Scientist: The target is a GIY-YIG nuclease family protein from Rhodohalobacter: MGMKRNRHIYHVYILTNRHHTVLYIGMTGKGLFRIKEHIDKVNPGFIKKYNVNKLIYMERFTEVTDAIAREKQLKKWSRKKKEWLIGKDNPEWENLFLKYTKSN

The starting binder is an antibody Fv: VH: EVQLVQSGAEVKKPGASVKVSCKASGFNITYFRMHWVRQRPGQGLEWIGWIYKSSDKTMFDPKFQGKARITVDASISTAYLELSRLRSDDTAVYYCSRTSDGYWGQGTLVTVSS VL: AVVMTQTPLSLPVTLGQPASISCKSSQSLQRSNANIYLNWFQQRPGQSPKRLIYLVDVRLSGVPDRFSGSGSGTDFTLKISRVEAEDLGVYYCWQRTYWPSTFGQGTKLEIK

The predicted pose of the binder on its target:
């Protein structure tokens, strides 16, 4: 059963700024290290304008349709609901970017 | 610029209560877990607890449950630690902290003596 | 509660030489699909603590690259590749993987 198949990995993620005033929900199939590049393609200047440089939450999926549904779900949630979700795994909102986006 | 400025030193008798303040500037205090940590003379750091005002959640080390109370007044950007039924071994420097970015108050010495 | 045990408690050093501080937890800080929330703090004499490293091995902005963290399971290490005078003080590990959060006892880095 499929042991040698390459499974594509999708991430649904939450970014914030240094002061935790902005929450950005996104989804990627191209790995977490390219999040900034992807956002800049879709919305040029967004990262610079809002200083959204902290990755504070992520979920993995093997099916793109599950990732899309989850992204849409999270975008509809209130800020308090998103804070509850982040707090389950990363209660201090530690920046995960450097941990999971280093080459090597 | 982010700053945490704490209230001045306190001298208390055993059995009394104390309320230490921590005024935050440069950020919205409600969006961060605000921690309290103490350091008794010549000893290491002890975590007391935190408050996350955005969700009105608090959490304490069991040693401080029922002894410590942590609150935030968002209108004046100030966190508070209240300790009750003070004993001489509660003599310590008490720190507030926004530990996620490494910002700490200057500390407040509370001395409990008869 | 998770007990964090640091060794040594006092570490005499010569400036310019490496230093290594161990922190062992009473139970594994690795949960199956969660991050390890282990931190290292520095406290200079008469100062408030400051955080150096989080998530075991990630330096905070502004922390010199001579500081590095490593470890997994129950065993964690802070290394200073070349000790400078400004590095003298007490170092604490702190875990937040399990409630309640707990500090190690501290390791005093001092001149031989």
């Amino acid at each position: 059963m499929g042991m040698k198949r390459n499974r594509h990995i999708y991430h649904v993620y939450i970014l914030t700024n240094r002061h935790h005033t902005v929450l950005y929900i996104g989804m990627t199939g191209k790995g977490l290290f390219r999040i900034k590049e992807h956002i800049d393609k879709v919305n040029p200047g967004f990262i610079k304008k809002y200083n959204v440089n902290k990755l504070i939450y992520m979920e993995r999926f093997t099916e793109v349709t599950d990732a899309i549904a989850r992204e849409k779900q999270l975008k509809k949630w209130s800020r308090k609901k998103k804070e509850w979700l982040i707090g389950k795994d990363n209660p201090e909102w530690e920046n995960l970017f450097l941990k999971y986006t280093k080459s090597n | 610029e982010v700053q945490l400025v704490q209230s001045g030193a306190e001298v208390k008798k055993p059995g009394a209560s104390v309320k230490v303040s921590c005024k935050a500037s440069g950020f919205n205090i409600t969006y961060f877990r605000m921690h309290w940590v103490r350091q008794r003379p010549g000893q290491g750091l002890e975590w007391i607890g935190w408050i996350y005002k955005s969700s009105d959640k608090t959490m304490f080390d069991p040693k401080f449950q029922g002894k410590a109370r942590i609150t935030v007044d968002a209108s004046i950007s100030t966190a508070y630690l209240e300790l009750s039924r003070l004993r001489s071994d509660d003599t310590a420097v008490y720190y507030c902290s926004r530990t996620s970015d490494g910002y700490w108050g200057q500390g407040t010495l509370v001395t409990v003596s008869s | 509660a998770v007990v964090m045990t640091q060794t040594p408690l006092s570490l005499p050093v010569t400036l310019g030489q490496p230093a290594s501080i161990s922190c062992k937890s009473s139970q594994s800080l690795q949960r199956s699909n969660a991050n390890i929330y282990l931190n290292w703090f520095q406290q200079r004499p008469g100062q408030s603590p400051k955080r150096l490293i989080y998530l075991v091995d990630v330096r905070l902005s502004g922390v010199p690259d001579r500081f590095s963290g490593s470890g997994s399971g129950t065993d964690f290490t802070l290394k200073i590749s070349r000790v400078e005078a400004e590095d003298l003080g007490v170092y604490y590990c702190w875990q937040r993987t399990y409630w309640p959060s707990t500090f190690g006892q501290g390791t005093k880095l001092e001149i031989k």

Where does it sit?

Colleague: It covers the target's Arg18 to Thr21 loop, a helix bearing Glu83 and Trp84, and the stretch from there through Glu92 to Tyr100. All structures and binding effects here are predictions, not measurements. Numbering is sequential along each chain; antibody residues carry VH or VL, and the rest are the target's.

Scientist: Taking this as the parent, what about VH Ser54 to Asn with VL Asn35 to Pro? The originals hydrogen-bond to Glu83 and Tyr100, respectively.

Colleague: The predicted effect is negative. VH Asn54 keeps its bond, while VL Pro35 only rests against Tyr100. That lost hydrogen bond may contribute.

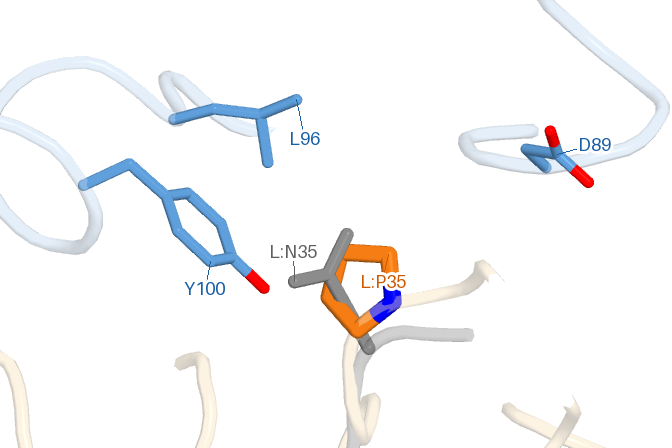
VL Asn35 to Pro, old side chain gray and new orange, with target Asp89, Leu96 and Tyr100 in blue. Each close-up shows one of several predicted models, with close polar atoms joined by dashes; only those that persist from model to model count as bonds in the text.

Scientist: VH Tyr31 lies against His20, Thr21 and Arg79. Suppose it becomes His, while VH Ser54, Glu83's partner, becomes Gly?

Colleague: The pair is predicted to be tolerated. The bond to Glu83 goes, but VH His31 adds one to His20's backbone, perhaps compensating.

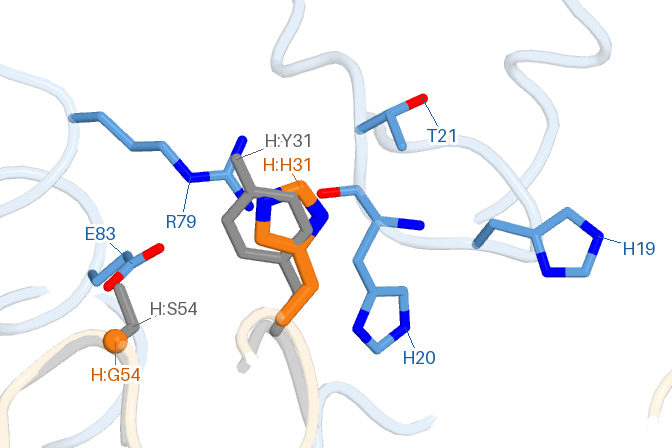
VH Tyr31 to His and VH Ser54 to Gly, near His20 and Glu83.

Scientist: And VH Tyr103 to Leu with VL Tyr54 to Ser? The first tyrosine bonds to Arg18; the second touches Glu94 and Asn95.

Colleague: Computed binding holds steady. The Arg18 bond disappears, but so does a possible repulsion between Arg18 and VH Arg98, and VL Ser54 bonds to Glu94. These changes may balance.

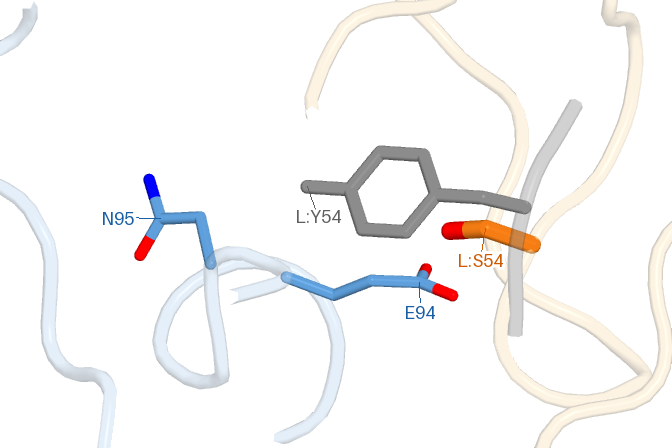
VL Tyr54 to Ser, beside Glu94 and Asn95.

Scientist: What about VL Tyr54 to His at that same spot, plus VH Tyr52 to Thr, replacing a hydrogen-bond partner of Glu83?

Colleague: That is predicted to be severely damaging, with no reliable placement on the target. Threonine may be too short to reach Glu83, though either edit could be responsible.

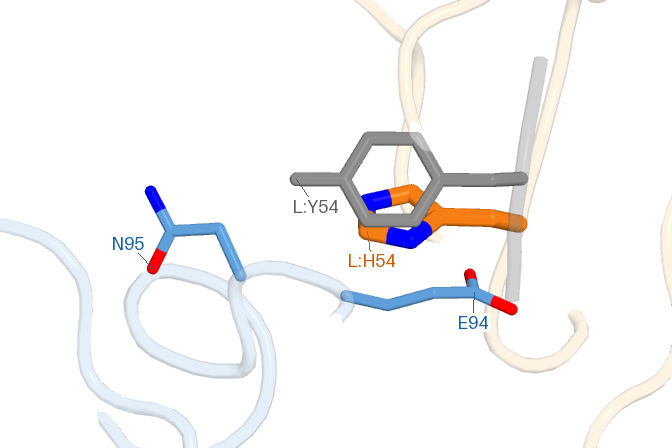
VL Tyr54 to His, beside Glu94 and Asn95.

Scientist: VH Phe32 rests on His19 and His20, and VH Asp101 grazes Arg18. If they become Leu and Gln?

Colleague: Computed binding goes down sharply, and the complex is too uncertain to read. Losing the aromatic ring or the negative charge near Arg18 could matter.

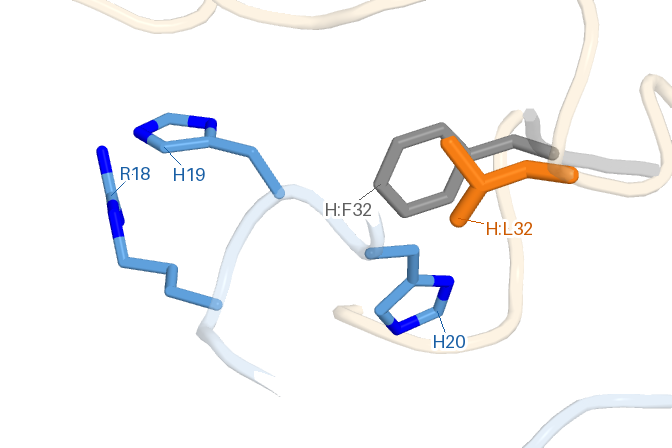
VH Phe32 to Leu, near Arg18, His19 and His20.

Scientist: How about VH Tyr31 to Val with VH Phe32 to Tyr, changing both rings against His20?

Colleague: This is predicted to diminish binding. Both replacements still touch His20, and VH Tyr32 bonds to Arg18's backbone. However, VH Ser54 and VH Tyr103 lose their hydrogen bonds, suggesting a disturbed fit.

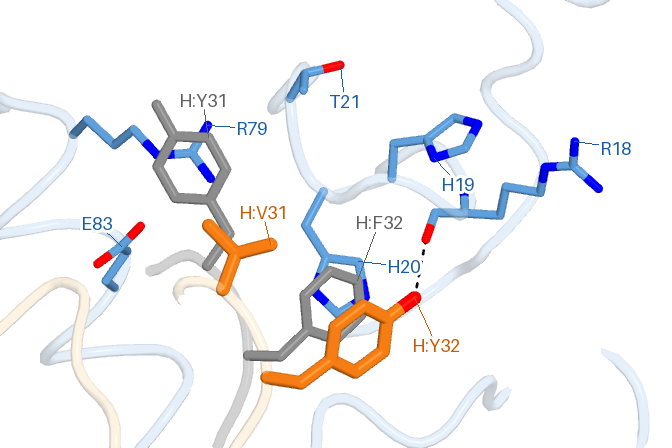
VH Tyr31 to Val and VH Phe32 to Tyr, near Arg18 and His20.

Scientist: And VH Tyr31 to Phe alone, against His20, Thr21 and Arg79?

Colleague: The predicted effect is neutral. Phenylalanine keeps all those contacts, including the bond from its backbone to His20, so the hydroxyl looks dispensable.

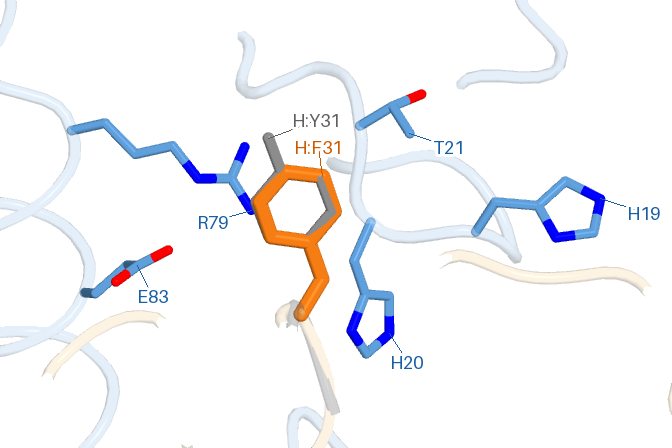
VH Tyr31 to Phe, with His20, Thr21 and Arg79.

Scientist: What if that tyrosine becomes Gly, alongside VL Arg96 to Asn? The arginine forms salt bridges with Glu92 and Glu94.

Colleague: The predicted effect is strongly negative, and no dependable pose emerges. Glycine removes packing and may loosen the loop, while asparagine removes a charge; this mutant cannot separate them.

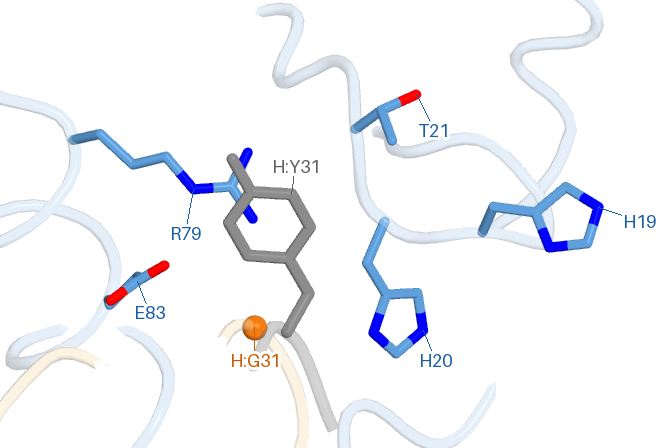
VH Tyr31 to Gly, overlaid on the parent's pose near His20 and Thr21.

Scientist: Take VH Tyr31 to Asp, by His20, with VH Asp101 to Ser, at the edge of Arg18.

Colleague: Together they are predicted to impair binding greatly. There are no trustworthy contacts to explain why, though aspartate may substitute poorly for a packing ring.

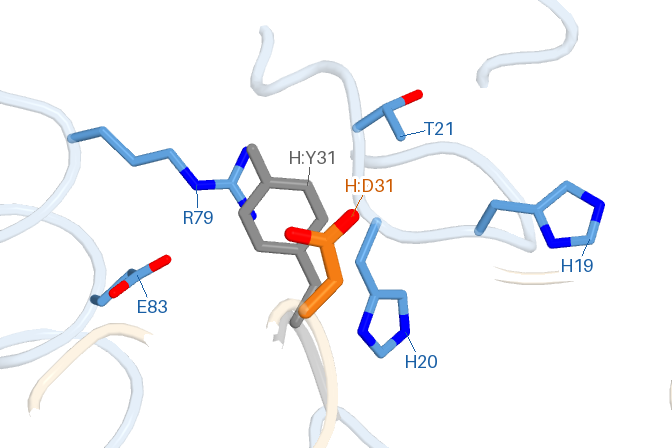
VH Tyr31 to Asp, overlaid on the parent's pose near His20 and Arg79.

Scientist: What about VH Ser54 to Asn with VL Ala34 to Arg? The serine bonds to Glu83; the alanine has no consistent partner.

Colleague: Computed binding goes up, and this mutant becomes the parent. VH Asn54 keeps the Glu83 bond. VL Arg34 bonds to Lys88's backbone and lies against Asp89, which neighbouring VL residues also engage. A positive charge plausibly suits that acidic spot, although neither edit is isolated.

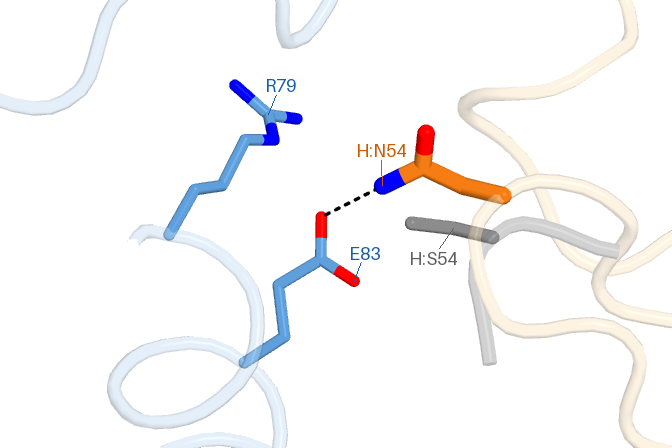
VH Ser54 to Asn, near Arg79 and Glu83.

Scientist: In this parent, VH Thr99 bonds to Glu92. What if it becomes Met, with VH Tyr31 to Leu against His20, Thr21 and Arg79?

Colleague: Computed binding is about unchanged, so the parent stays. VH Met99 only brushes Glu92, while VH Leu31 retains His20 and Thr21, apparently without needing a ring.

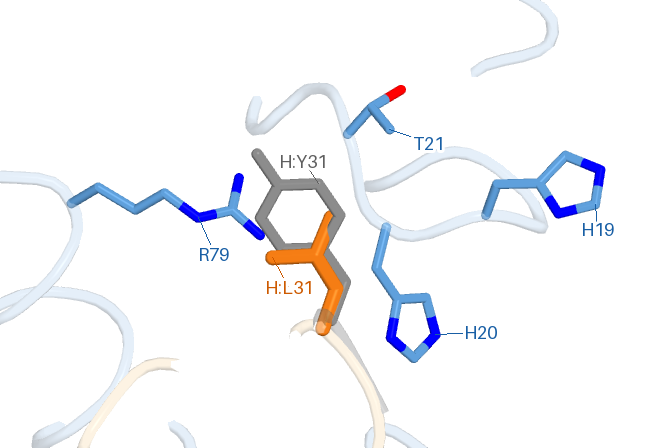
VH Tyr31 to Leu, with His20, Thr21 and Arg79.

Scientist: And VH Tyr52 to Leu alone? The tyrosine both touches and hydrogen-bonds to Glu83.

Colleague: That edit is predicted to be damaging. Leucine hardly reaches Glu83, VH Asn54 loses its bond there, and VH Arg33 loses its salt bridge to Glu92. The tyrosine's reach and hydroxyl probably support this wider network.

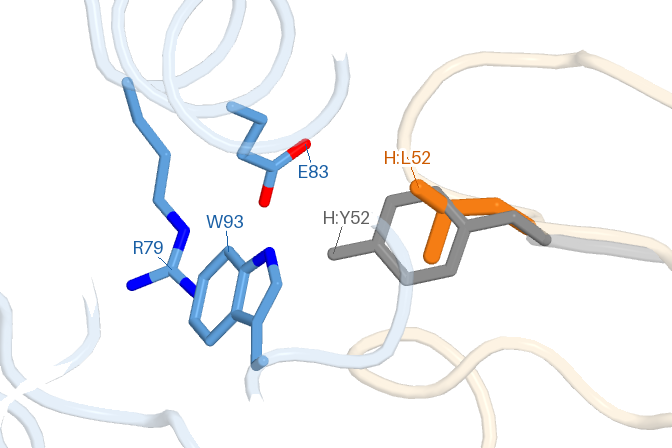
VH Tyr52 to Leu, near Arg79, Glu83 and Trp93.

Scientist: Suppose VH Tyr31 to Leu, beside His20, comes with VH Ser55 to Leu, where serine makes no lasting contact?

Colleague: The combination is predicted to boost binding, and both edits enter the parent. VH Leu31 again holds His20 and Thr21, while VH Leu55 nestles against Lys80, Glu83 and Trp84. Since the earlier VH Leu31 mutant changes little, this added nonpolar packing is the likelier cause.

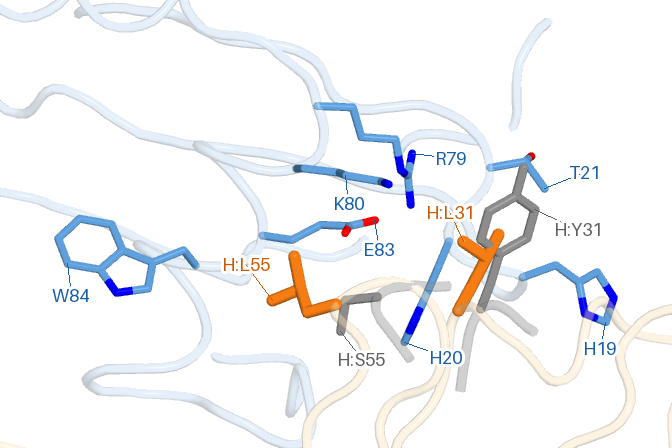
VH Tyr31 to Leu and VH Ser55 to Leu, with His20, Lys80, Glu83 and Trp84.

Scientist: What does VL Asn35 to Pro do by itself? The asparagine still bonds to Tyr100.

Colleague: Computed binding goes down steeply, leaving no convincing pose. Proline cannot supply that side-chain bond and may also distort the loop.

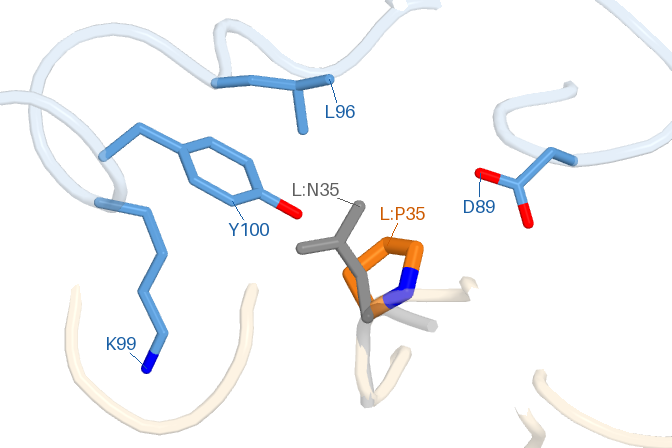
VL Asn35 to Pro, overlaid on the parent's pose near Asp89 and Tyr100.

Scientist: How about VH Leu31 to Ile and VH Leu55 to Met? Those leucines cover the His20 loop and the Trp84 helix.

Colleague: They are predicted to impair binding. VH Ile31 lacks the backbone bond to His20, and VH Met55 misses Lys80. Shape seems to matter as well as hydrophobicity.

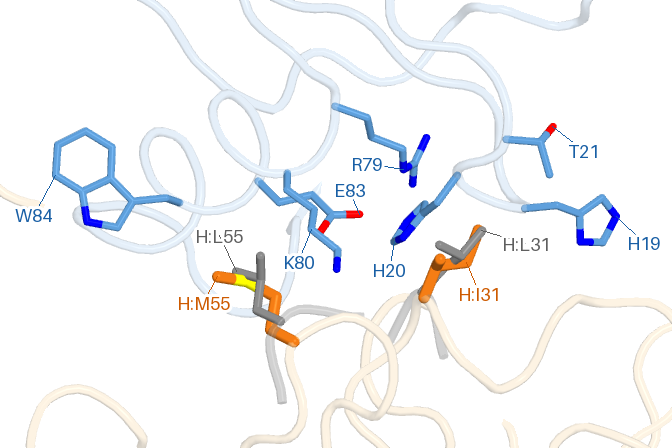
VH Leu31 to Ile and VH Leu55 to Met, with His20, Lys80 and Trp84.

Scientist: And VL Asn35 to Pro, at Tyr100, with VL Thr97 to Ser, where threonine has no stable contact?

Colleague: The predicted effect is heavily negative. The antibody adopts a different pose, with VL Pro35 against Phe61 and Arg70 and VL Ser97 unengaged. Proline again seems ill suited to the original site.

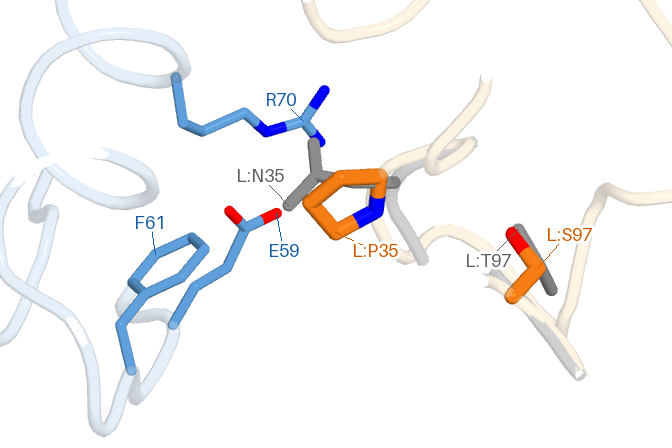
VL Asn35 to Pro and VL Thr97 to Ser, with the parent overlaid on the mutant's pose near Phe61 and Arg70.

Scientist: What about VL Arg96 to Asn alone? Here the arginine forms a salt bridge with Glu92.

Colleague: It is predicted to be advantageous and is carried forward. VL Asn96 hydrogen-bonds to Glu92, while VH Arg33 gains bonds to the backbone of Gly87 and Pro91, and VH Ser100 to that of Glu92. A smaller residue may let this loop settle in. The earlier loss with this edit may therefore reflect VH Gly31 or the different parent.

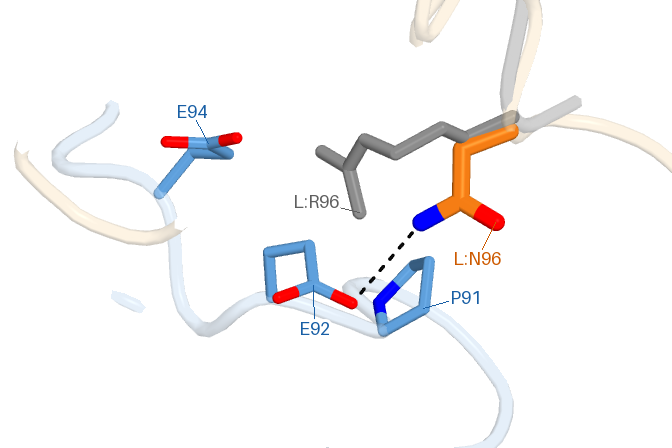
VL Arg96 to Asn, near Pro91, Glu92 and Glu94.

Scientist: And VH Phe32 to Met with VH Asn54 to Asp? The ring touches His19 and His20; the amide bonds to Glu83.

Colleague: This pair is predicted to diminish binding drastically, with no credible arrangement of the complex. Aspartate may repel Glu83, and methionine lacks a flat face for the histidines.

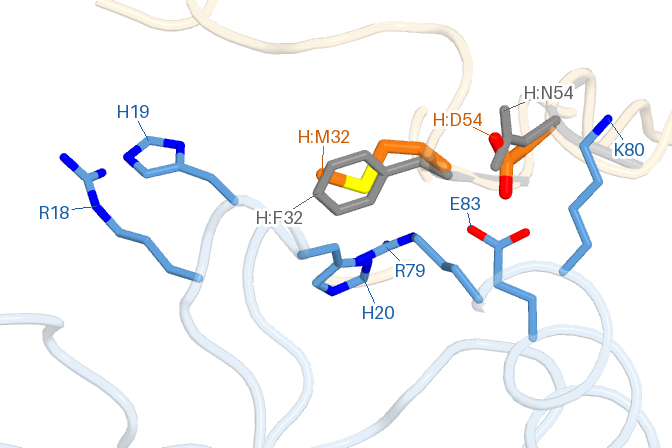
VH Phe32 to Met and VH Asn54 to Asp, overlaid on the parent's pose near His19, His20 and Glu83.

Scientist: Which design comes out best overall?

Colleague: The one carrying VH Tyr31 to Leu, VH Ser54 to Asn, VH Ser55 to Leu, VL Ala34 to Arg and VL Arg96 to Asn. Its predicted binding is far better than the starting design's, with a confidently modelled interface: VH: EVQLVQSGAEVKKPGASVKVSCKASGFNITLFRMHWVRQRPGQGLEWIGWIYKNLDKTMFDPKFQGKARITVDASISTAYLELSRLRSDDTAVYYCSRTSDGYWGQGTLVTVSS VL: AVVMTQTPLSLPVTLGQPASISCKSSQSLQRSNRNIYLNWFQQRPGQSPKRLIYLVDVRLSGVPDRFSGSGSGTDFTLKISRVEAEDLGVYYCWQNTYWPSTFGQGTKLEIK

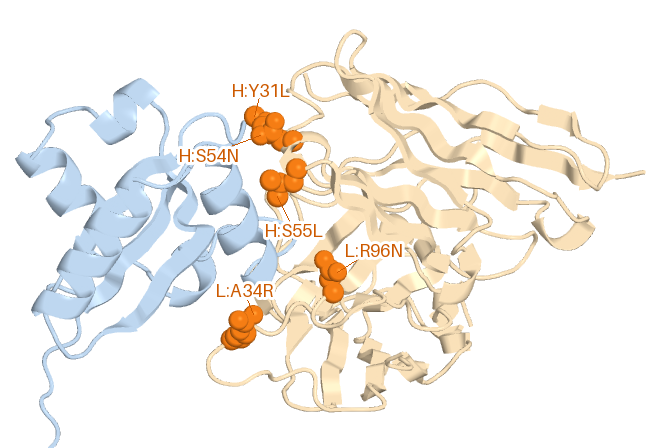
The whole complex, target pale blue and binder pale orange, with side chains that differ from the start as orange spheres.

Scientist: So what does this target want from a binder?

Colleague: At the helix, the predictions favor uncharged hydrogen-bond donors for Glu83, namely VH Tyr52 and VH Asn54, with VH Leu55 covering Trp84. At His19 and His20 they favor keeping VH Phe32, while VH position 31 accepts leucine or a ring.

Around Glu92 they favor a polar network of VH His35, VH Thr99, VH Ser100 and VL Asn96. Complementary charges flank it: VL Arg34 for Asp89, VL Arg51 for Glu94 and VL Asp57 for Lys99. VL Asn35 supplies the bond to Tyr100.

They argue most directly against proline at VL 35 and leucine at VH 52. On the weaker evidence of paired edits, they also discourage replacing VH Phe32, putting aspartate at VH 54, and using glycine, aspartate, valine or isoleucine at VH 31.